Variants of a minibinder against a Halopelagius output domain protein

The target is the halobacterial output domain-containing protein from Halopelagius.

Target sequence: MGNGVAVNESNDHAMVEFDPGDPESIVAGIVDAVSAVAEIDPVEMEPLYRTVDPDALSGVLRPPNAGRPRQGDIRVSFEMLGLEVTVWSYGRVHVSE

Starting binder sequence: SGIRAKLERKRFGGRPLLIVRIYGLDVEKTEELALALGEEAARVRGVIVEIRLIPDPSLASPISRRRFEEFKRRFIEYVRRNLEELEAEAAQ

Structure prediction before any mutation:
């Protein structure tokens, strides 16, 4: 698996950091974390958009803040490949079985 | 109907946490609701908002655009009231 993925000893948790303003970074972070826990090659995973639209996910995590600083923390969770995926607005993905 | 949503108030690391569970199979509509929730969450301080997207096969029947918009409007208003209360608590 790629650098920047933190997995526990039993491989049932993973954490990856990403750039919350970049849908491609979000996609890569989720894919890296999920593939690490599921133990499958990222190229063999079904596309993330079959589960959640990366642009919509980016929009939820980066609400409009024109002229206003972000004031609250938000996270989104969903299931992928039977795993629980949680994505934090401050740029962290956590995956657990 | 084809969508359901629920709130739960909790604490996380001593901070108020509002969990919003969105049940349904219509990815587009559940994501539209999640986007509106993200905008509401951005307006409050000191509250963590968690949006959970939960597929629910029992909600396979479609919901019309009109009924979805009405549901979304009412649910967002309910969330906003809860967020205002939690924000006030966090300011204590």
């Amino acid at each position: 698996m790629g650098n920047g993925v933190a997995v526990n000893e039993s491989n049932d948790h993973a954490m990856v950091e990403f750039d919350p303003g970049d849908p491609e970074s979000i996609v890569a972070g989720i894919v890296d974390a999920v593939s690490a826990v599921a133990e499958i090659d990222p190229v063999e995973m079904e596309p993330l958009y079959r589960t959640v639209d990366p642009d919509a996910l980016s929009g939820v995590l980066r609400p409009p803040n024109a002229g206003r600083p972000r004031q609250g923390d938000i996270r989104v969770s969903f299931e992928m490949l039977g795993l629980e995926v949680t994505v934090w607005s401050y740029g962290r993905v956590h995956v657990s079985e | 109907s084809g969508i359901r949503a629920k709130l739960e108030r909790k604490r996380f690391g001593g901070r108020p946490l509002l969990i919003v569970r969105i049940y349904g199979l219509d990815v587009e509509k559940t994501e539209e609701l999640a986007l509106a929730l993200g905008e509401e969450a951005a307006r409050v301080r000191g509250v963590i908002v968690e949006i959970r997207l939960i597929p629910d096969p029992s909600l396979a029947s479609p919901i019309s655009r009109r009924r979805f918009e009405e549901f979304k409007r009412r649910f967002i208003e309910y969330v906003r009231r809860n967020l205002e209360e939690l924000e006030a608590e966090a300011a204590q």

All the structures and binding effects described here are inferred by computation, and none has been measured.

The pair of substitutions F12I and R15G in the binder is expected to leave affinity for the target about where it is. F12, on the binder's first strand, lies against target W88, and R15, on the second, forms a salt bridge with target D73. Neither replacement keeps a steady contact, so these interactions seem to contribute little here. The starting design remains the parent, the best design so far, from which the next variant is made.

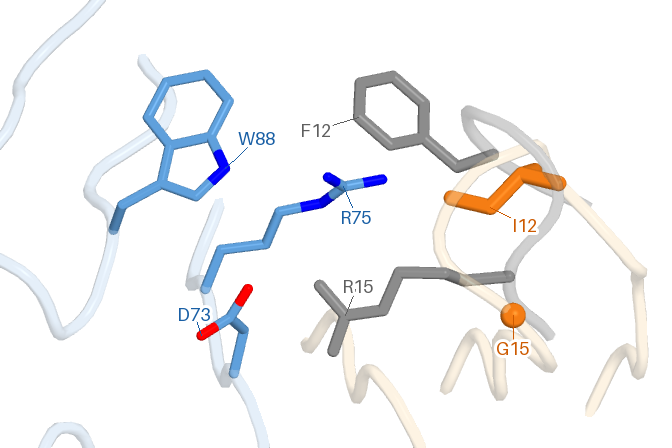
F12I and R15G near target D73, R75 and W88, with old side chains in gray, new ones in orange and target residues in blue. Each close-up shows one of several predicted models, with close polar atoms joined by dashes; the discussion ignores those that don't recur across predictions.

Next to the parent, the V49Y variant is predicted to bind the target far worse. V49 sits on the binder's third strand, which pairs with a target strand, and its backbone hydrogen-bonds to target D73 and R75. Tyrosine keeps those bonds and presses against target I74, while binder I48 replaces F12 against target W88. The contacts alone do not explain the drop, though the ring may be too bulky for the space beside the paired strands.

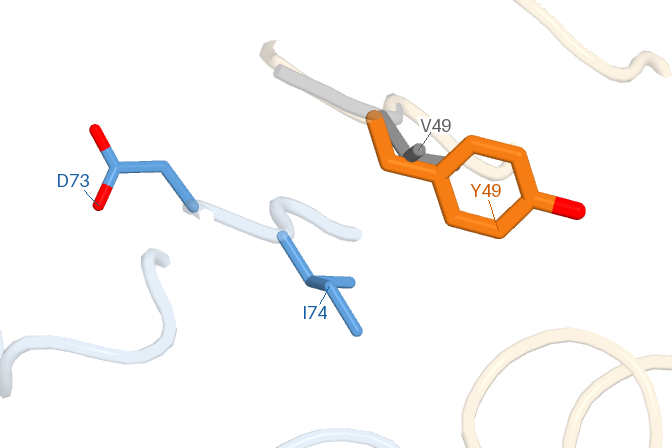
V49Y with target D73 and I74.

With E31T on the binder, predicted affinity roughly matches the parent's. E31, on the first helix, rests against target D53 and A56 and hydrogen-bonds to the D53 backbone, but it also brings like charges together. Threonine still meets both residues while giving up the bond and the charge, changes that may offset each other. Binder V27 also reaches target V52, and binder F12 leaves target W88. The substitution is not kept.

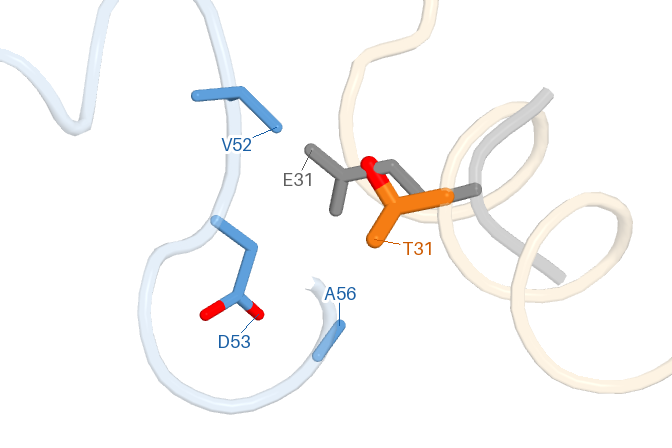
E31T with target V52, D53 and A56.

Together, L35A and R45I in the binder are expected to lower affinity sharply. L35 projects from the first helix onto A56, G59 and V60 of a target helix, whereas alanine only grazes V60. At binder loop position 45, isoleucine stays against target Q71 but cannot make arginine's hydrogen bond. Binder E31 picks up target V52, and binder F12 loses target W88. Stripping the leucine from a nonpolar patch is a plausible cause, although this variant cannot separate the two substitutions.

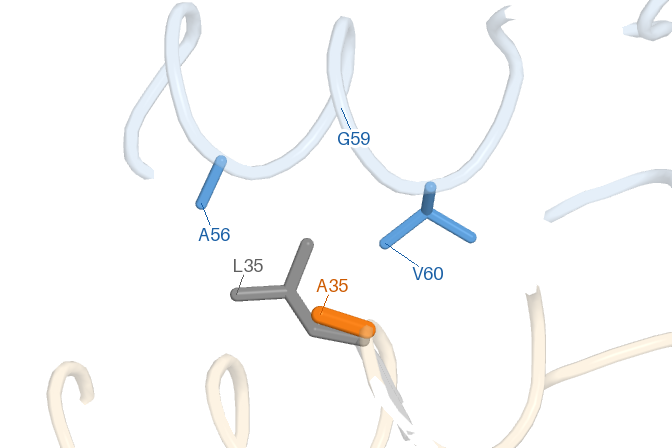
L35A with target A56, G59 and V60.

Compared with the parent, the V49D variant is modelled as binding far more weakly. Aspartate forms a salt bridge with target R75 and keeps the backbone bond to it, but loses the one to target D73. The neighbouring links from binder R15 to target D73 and from binder V44 to target G72 go too. New contacts, including a salt bridge from binder R52 to target E84, do not compensate. A charge is probably costly at this position, and one end of the strand pairing appears to fray.

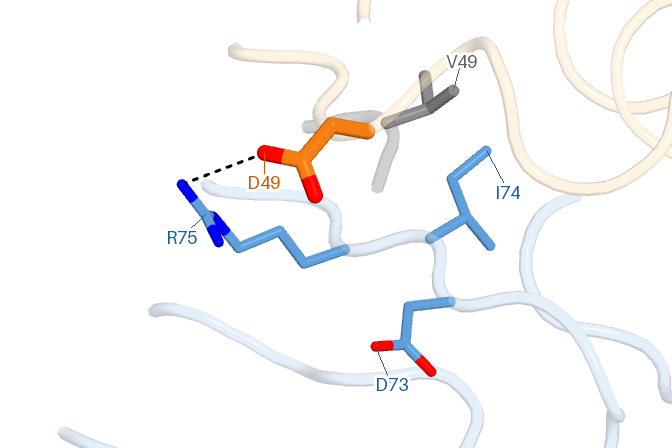
V49D with target D73, I74 and R75.

With E39I on the binder, computed affinity stays level with the parent's. Neither glutamate nor isoleucine at this position on the first helix makes a lasting contact with the target, so the added nonpolar surface apparently finds no partner. Binder F12 again slips off target W88 with no evident penalty. The parent is unchanged.

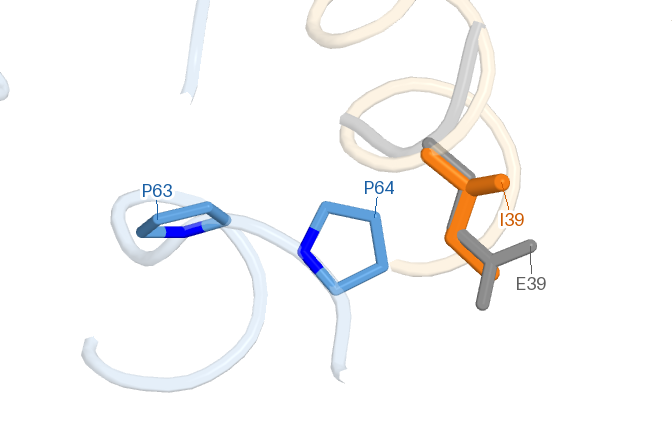
E39I with target P63 and P64.

The combination of R43Q and R45T in the binder is expected to raise affinity for the target. Position 43, at the end of the first helix, only brushes target Q71 as either arginine or glutamine. In the following loop, T45 still lies against Q71 but lacks the hydrogen bond that R45 made. No new contact accounts for the gain, and this variant alone cannot assign it to either substitution. Both are carried forward in the new parent.

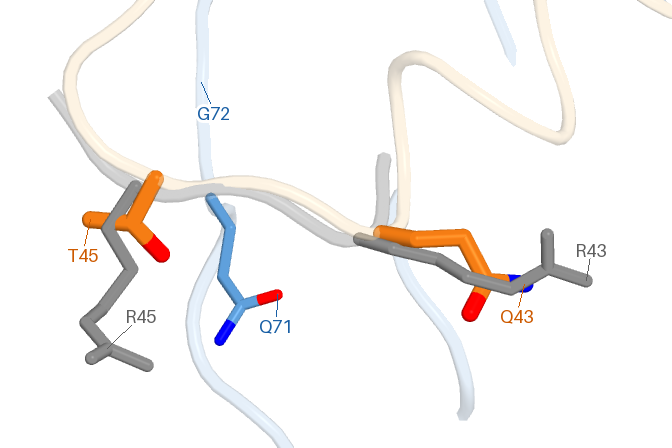
R45T and R43Q with target Q71 and G72.

Next to this parent, the V47Y variant is predicted to bind much worse. V47 lies in the loop leading into the binder's third strand and has only glancing contact with target G72 and D73, as does the tyrosine. The change shows up next door, where binder I48 leaves target D73 for W88. The large ring may distort the entry into the strand while adding nothing to the interface itself.

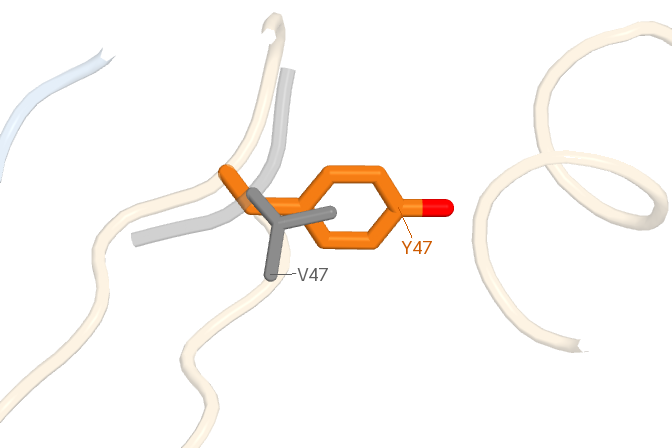
V47Y, with no target residue near enough to be drawn.

With E31A and L35H on the binder, predicted affinity falls relative to the parent. Both positions face the target helix. A31 loses the hydrogen bond to the target D53 backbone and scarcely reaches D53 or A56, while H35 holds on to target G59 but lets go of A56 and V60. Binder V27 gains contact with target V52. A polar imidazole is probably a poor substitute for leucine on this patch, though the alanine may share the responsibility.

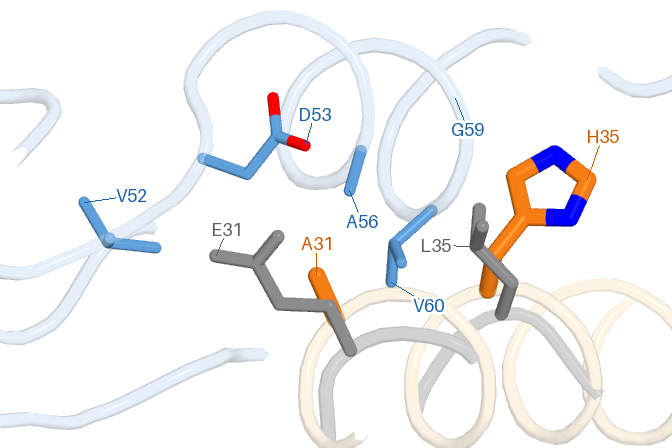
L35H and E31A with target V52, D53, A56, G59 and V60.

Making V44Q and R52H in the binder is expected to lower affinity greatly. In the parent, loop residue V44 skims target Q71 and G72, and glutamine there has no stable contact. On the third strand, H52 sits more closely against target S77 than the arginine did. These small shifts do not explain so large a loss. The valine might help to shape the binder's loop, but neither substitution is tested alone.

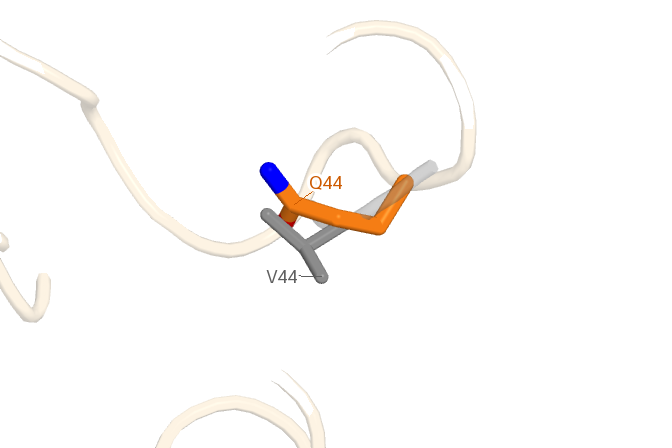
V44Q, with no target residue close enough to appear.

Against the parent, the variant carrying A42L and E50Q is predicted to bind far worse. A42, on the first helix, lies just within reach of target Q71 and I74. E50, on the third strand, runs along target R75, forms a salt bridge with it and hydrogen-bonds to target S77, despite the like charge of target E84 nearby. The variant cannot be placed reliably on the target, so its contacts are unknown. Either losing the salt bridge or adding bulk at position 42 could be responsible.

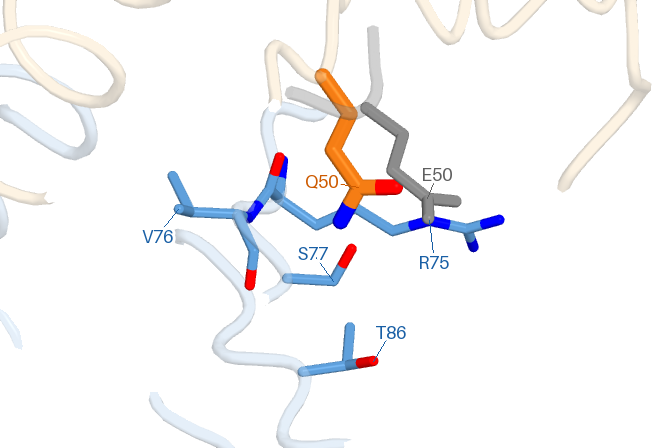
E50Q, with the variant laid onto the earlier design's pose, beside target R75, V76, S77 and T86.

With T45R on the binder, modelled affinity is about equal to the parent's. The restored arginine regains its hydrogen bond to target Q71, while binder I48 loses contact with target D73. Since either residue serves at position 45 when Q43 is present, the earlier gain may owe more to R43Q. The parent keeps T45.

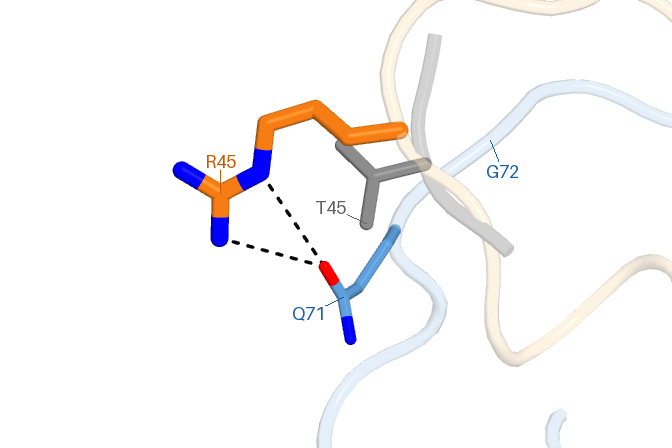
T45R with target Q71 and G72.

L17P in the binder is expected to reduce affinity severely. L17, on the second strand, makes only a marginal contact with target R75, which proline loses, and binder E31 gains a contact with target V52. That is little change for such an effect. The likelier cause is in the binder's own fold, because proline has no backbone amide hydrogen and fits poorly within a β-sheet.

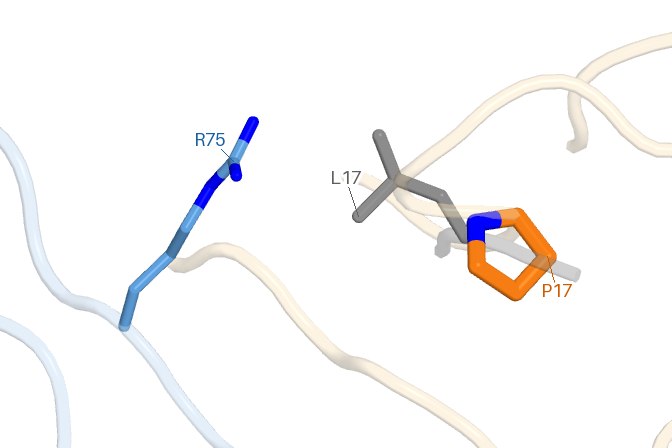
L17P with target R75.

Next to the parent, the F12E variant is predicted to bind the target better. In this parent, F12 on the first strand merely grazes target R75, whereas glutamate forms a salt bridge with it. Binder E31 also settles against target V52. The extra acid joins binder E50 at the same arginine, and charge complementarity is the likely benefit, consistent with the lack of gain in the earlier variant containing F12I. This variant becomes the parent.

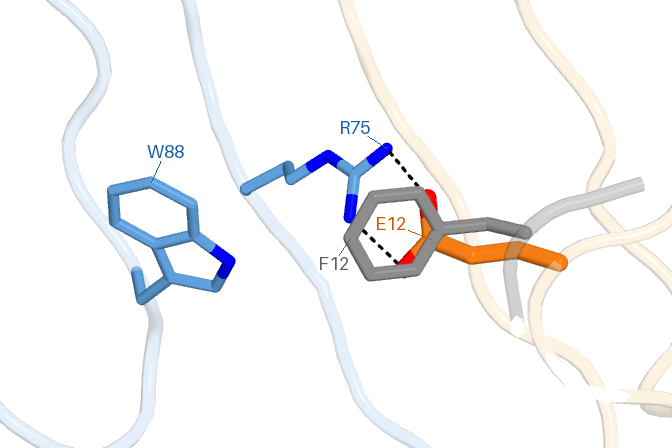
F12E with target R75 and W88.

With A42L alone on the binder, predicted affinity is much the same as the parent's. The alanine has no persistent target contact in this background, and leucine extends from the first helix to target P64 without apparent benefit. This tolerance points to E50Q as the more damaging half of the earlier pair, with the caveat that the parent has since acquired E12. A42 is retained.

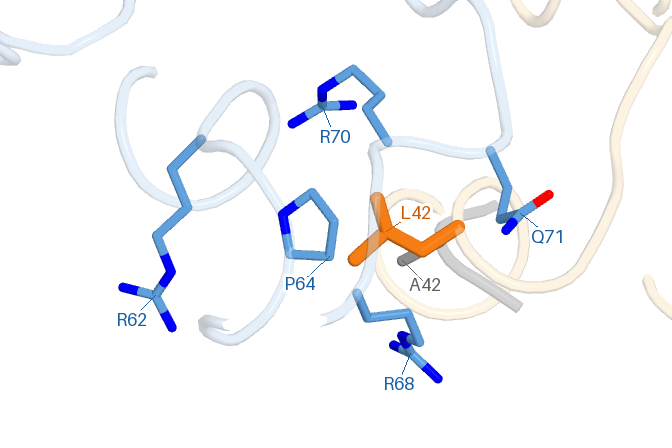
A42L with target R62, P64, R68, R70 and Q71.

G38L in the binder is expected to lower affinity steeply. G38, on the first helix, lightly meets target V60 and I74. Leucine engages both and reaches target V76, and binder A41 and E50 gain contacts with target I74 and S77, respectively. However, binder E31 comes off target A56, binder L35 off target G59, and binder V49 off target I74, while E50 nears the like charge of target E84. The leucine seems to act as a wedge where glycine lets the surfaces approach closely.

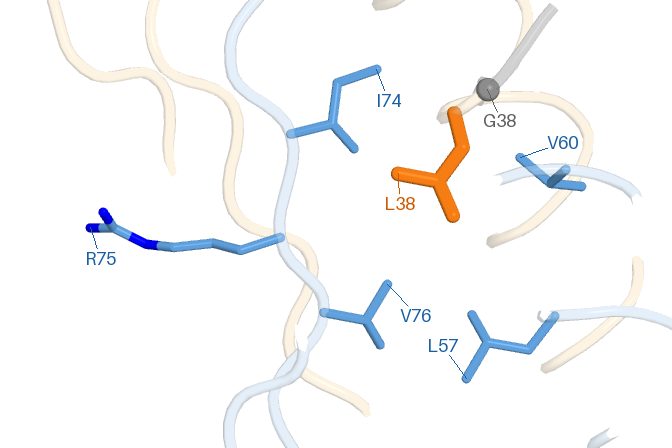
G38L with target L57, V60, I74, R75 and V76.

Compared with the parent, the A34Y variant is computed to bind about equally well. A34, a helical turn before G38, hardly reaches target V60, whereas tyrosine lies across target A56 and V60. In exchange, binder E31 loses its contact with target V52 and its hydrogen bond to the target D53 backbone. The gains and losses may cancel, and the parent keeps its alanine.

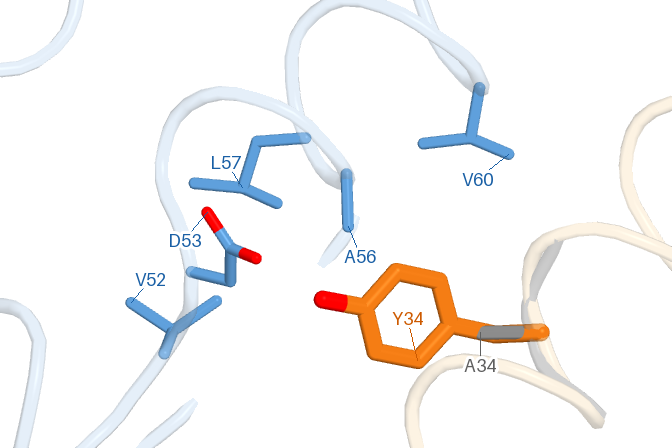
A34Y with target V52, D53, A56, L57 and V60.

With E31S on the binder, predicted affinity rises relative to the parent. Serine keeps the contact with target D53 and the hydrogen bond to its backbone, without placing a negative charge beside it. It no longer reaches target V52 or A56, and binder L35 also leaves A56, but binder V27 now rests on target T51 and V52. Threonine and alanine removed the charge too, yet lost the bond, so the advantage probably lies in keeping the bond without the repulsion. S31 is carried forward.

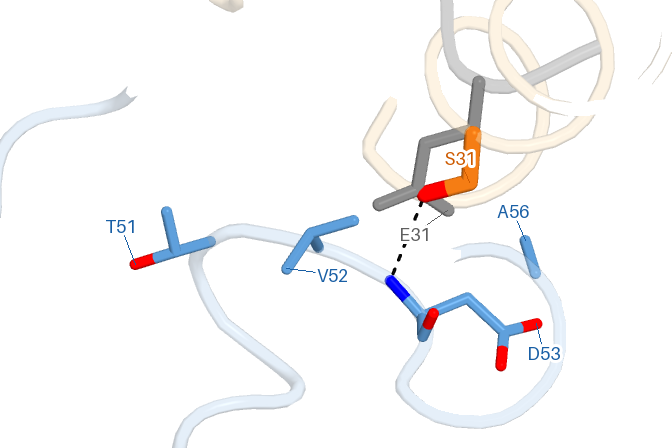
E31S with target T51, V52, D53 and A56.

A42S in the binder is expected to leave affinity essentially intact. Here the alanine just brushes target Q71, and serine makes similarly faint contacts with target R68, R70, Q71 and I74. Its hydroxyl finds no steady hydrogen-bond partner on the target. Like the result with leucine alone, this suggests a permissive position at the rim of the interface. The substitution is not kept.

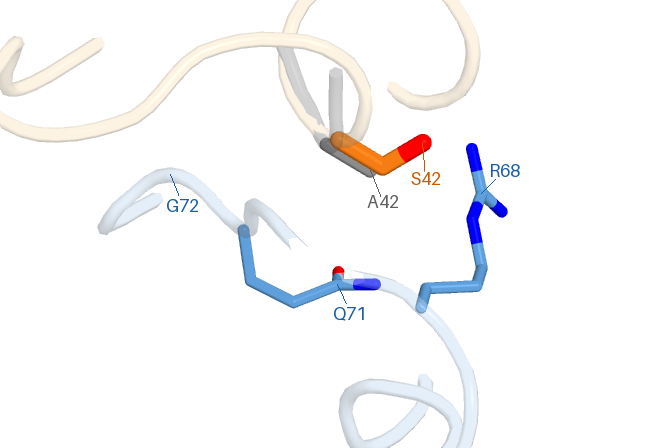
A42S with target R68, Q71 and G72.

The best design overall carries F12E, E31S, R43Q and R45T. It is predicted to bind far better than the starting design, and its interface is modelled with confidence.

Final binder sequence: SGIRAKLERKREGGRPLLIVRIYGLDVEKTSELALALGEEAAQVTGVIVEIRLIPDPSLASPISRRRFEEFKRRFIEYVRRNLEELEAEAAQ

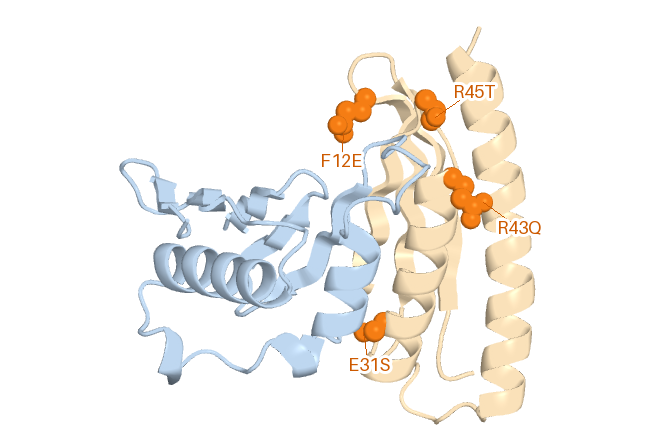
The whole final complex, with the target in pale blue, the binder in pale orange and the side chains that differ from the start as orange spheres.

The predictions favor a binder that pairs its third strand with the target's, through backbone hydrogen bonds from binder V49 and I51 to target D73, R75 and S77. Aliphatic side chains accompany this pairing, with binder I48 against target D73, V49 against target I74, and L53 against target V52 and V76. Position 49 does best with the compact valine, and poorly with tyrosine or aspartate. Around the strand, complementary charges are favored, particularly glutamates at binder positions 12 and 50 for target R75. Binder R15 pairs with target D73 but appears more dispensable.

Along the binder's first helix, the predictions favor nonpolar V27 against target T51 and V52, a small neutral hydrogen-bonding residue at 31 for target D53, leucine at 35 over target G59 and V60, and glycine at 38. Binder positions 34, 39, 42 and 45 tolerate the alternatives tried, and glutamine may be preferable to arginine at 43. The changes to avoid are bulk at 38, 47 or 49, an acid at 49 and proline at 17. On the less certain evidence of paired substitutions, binder L35, V44, E50 and R52 are also best left in place.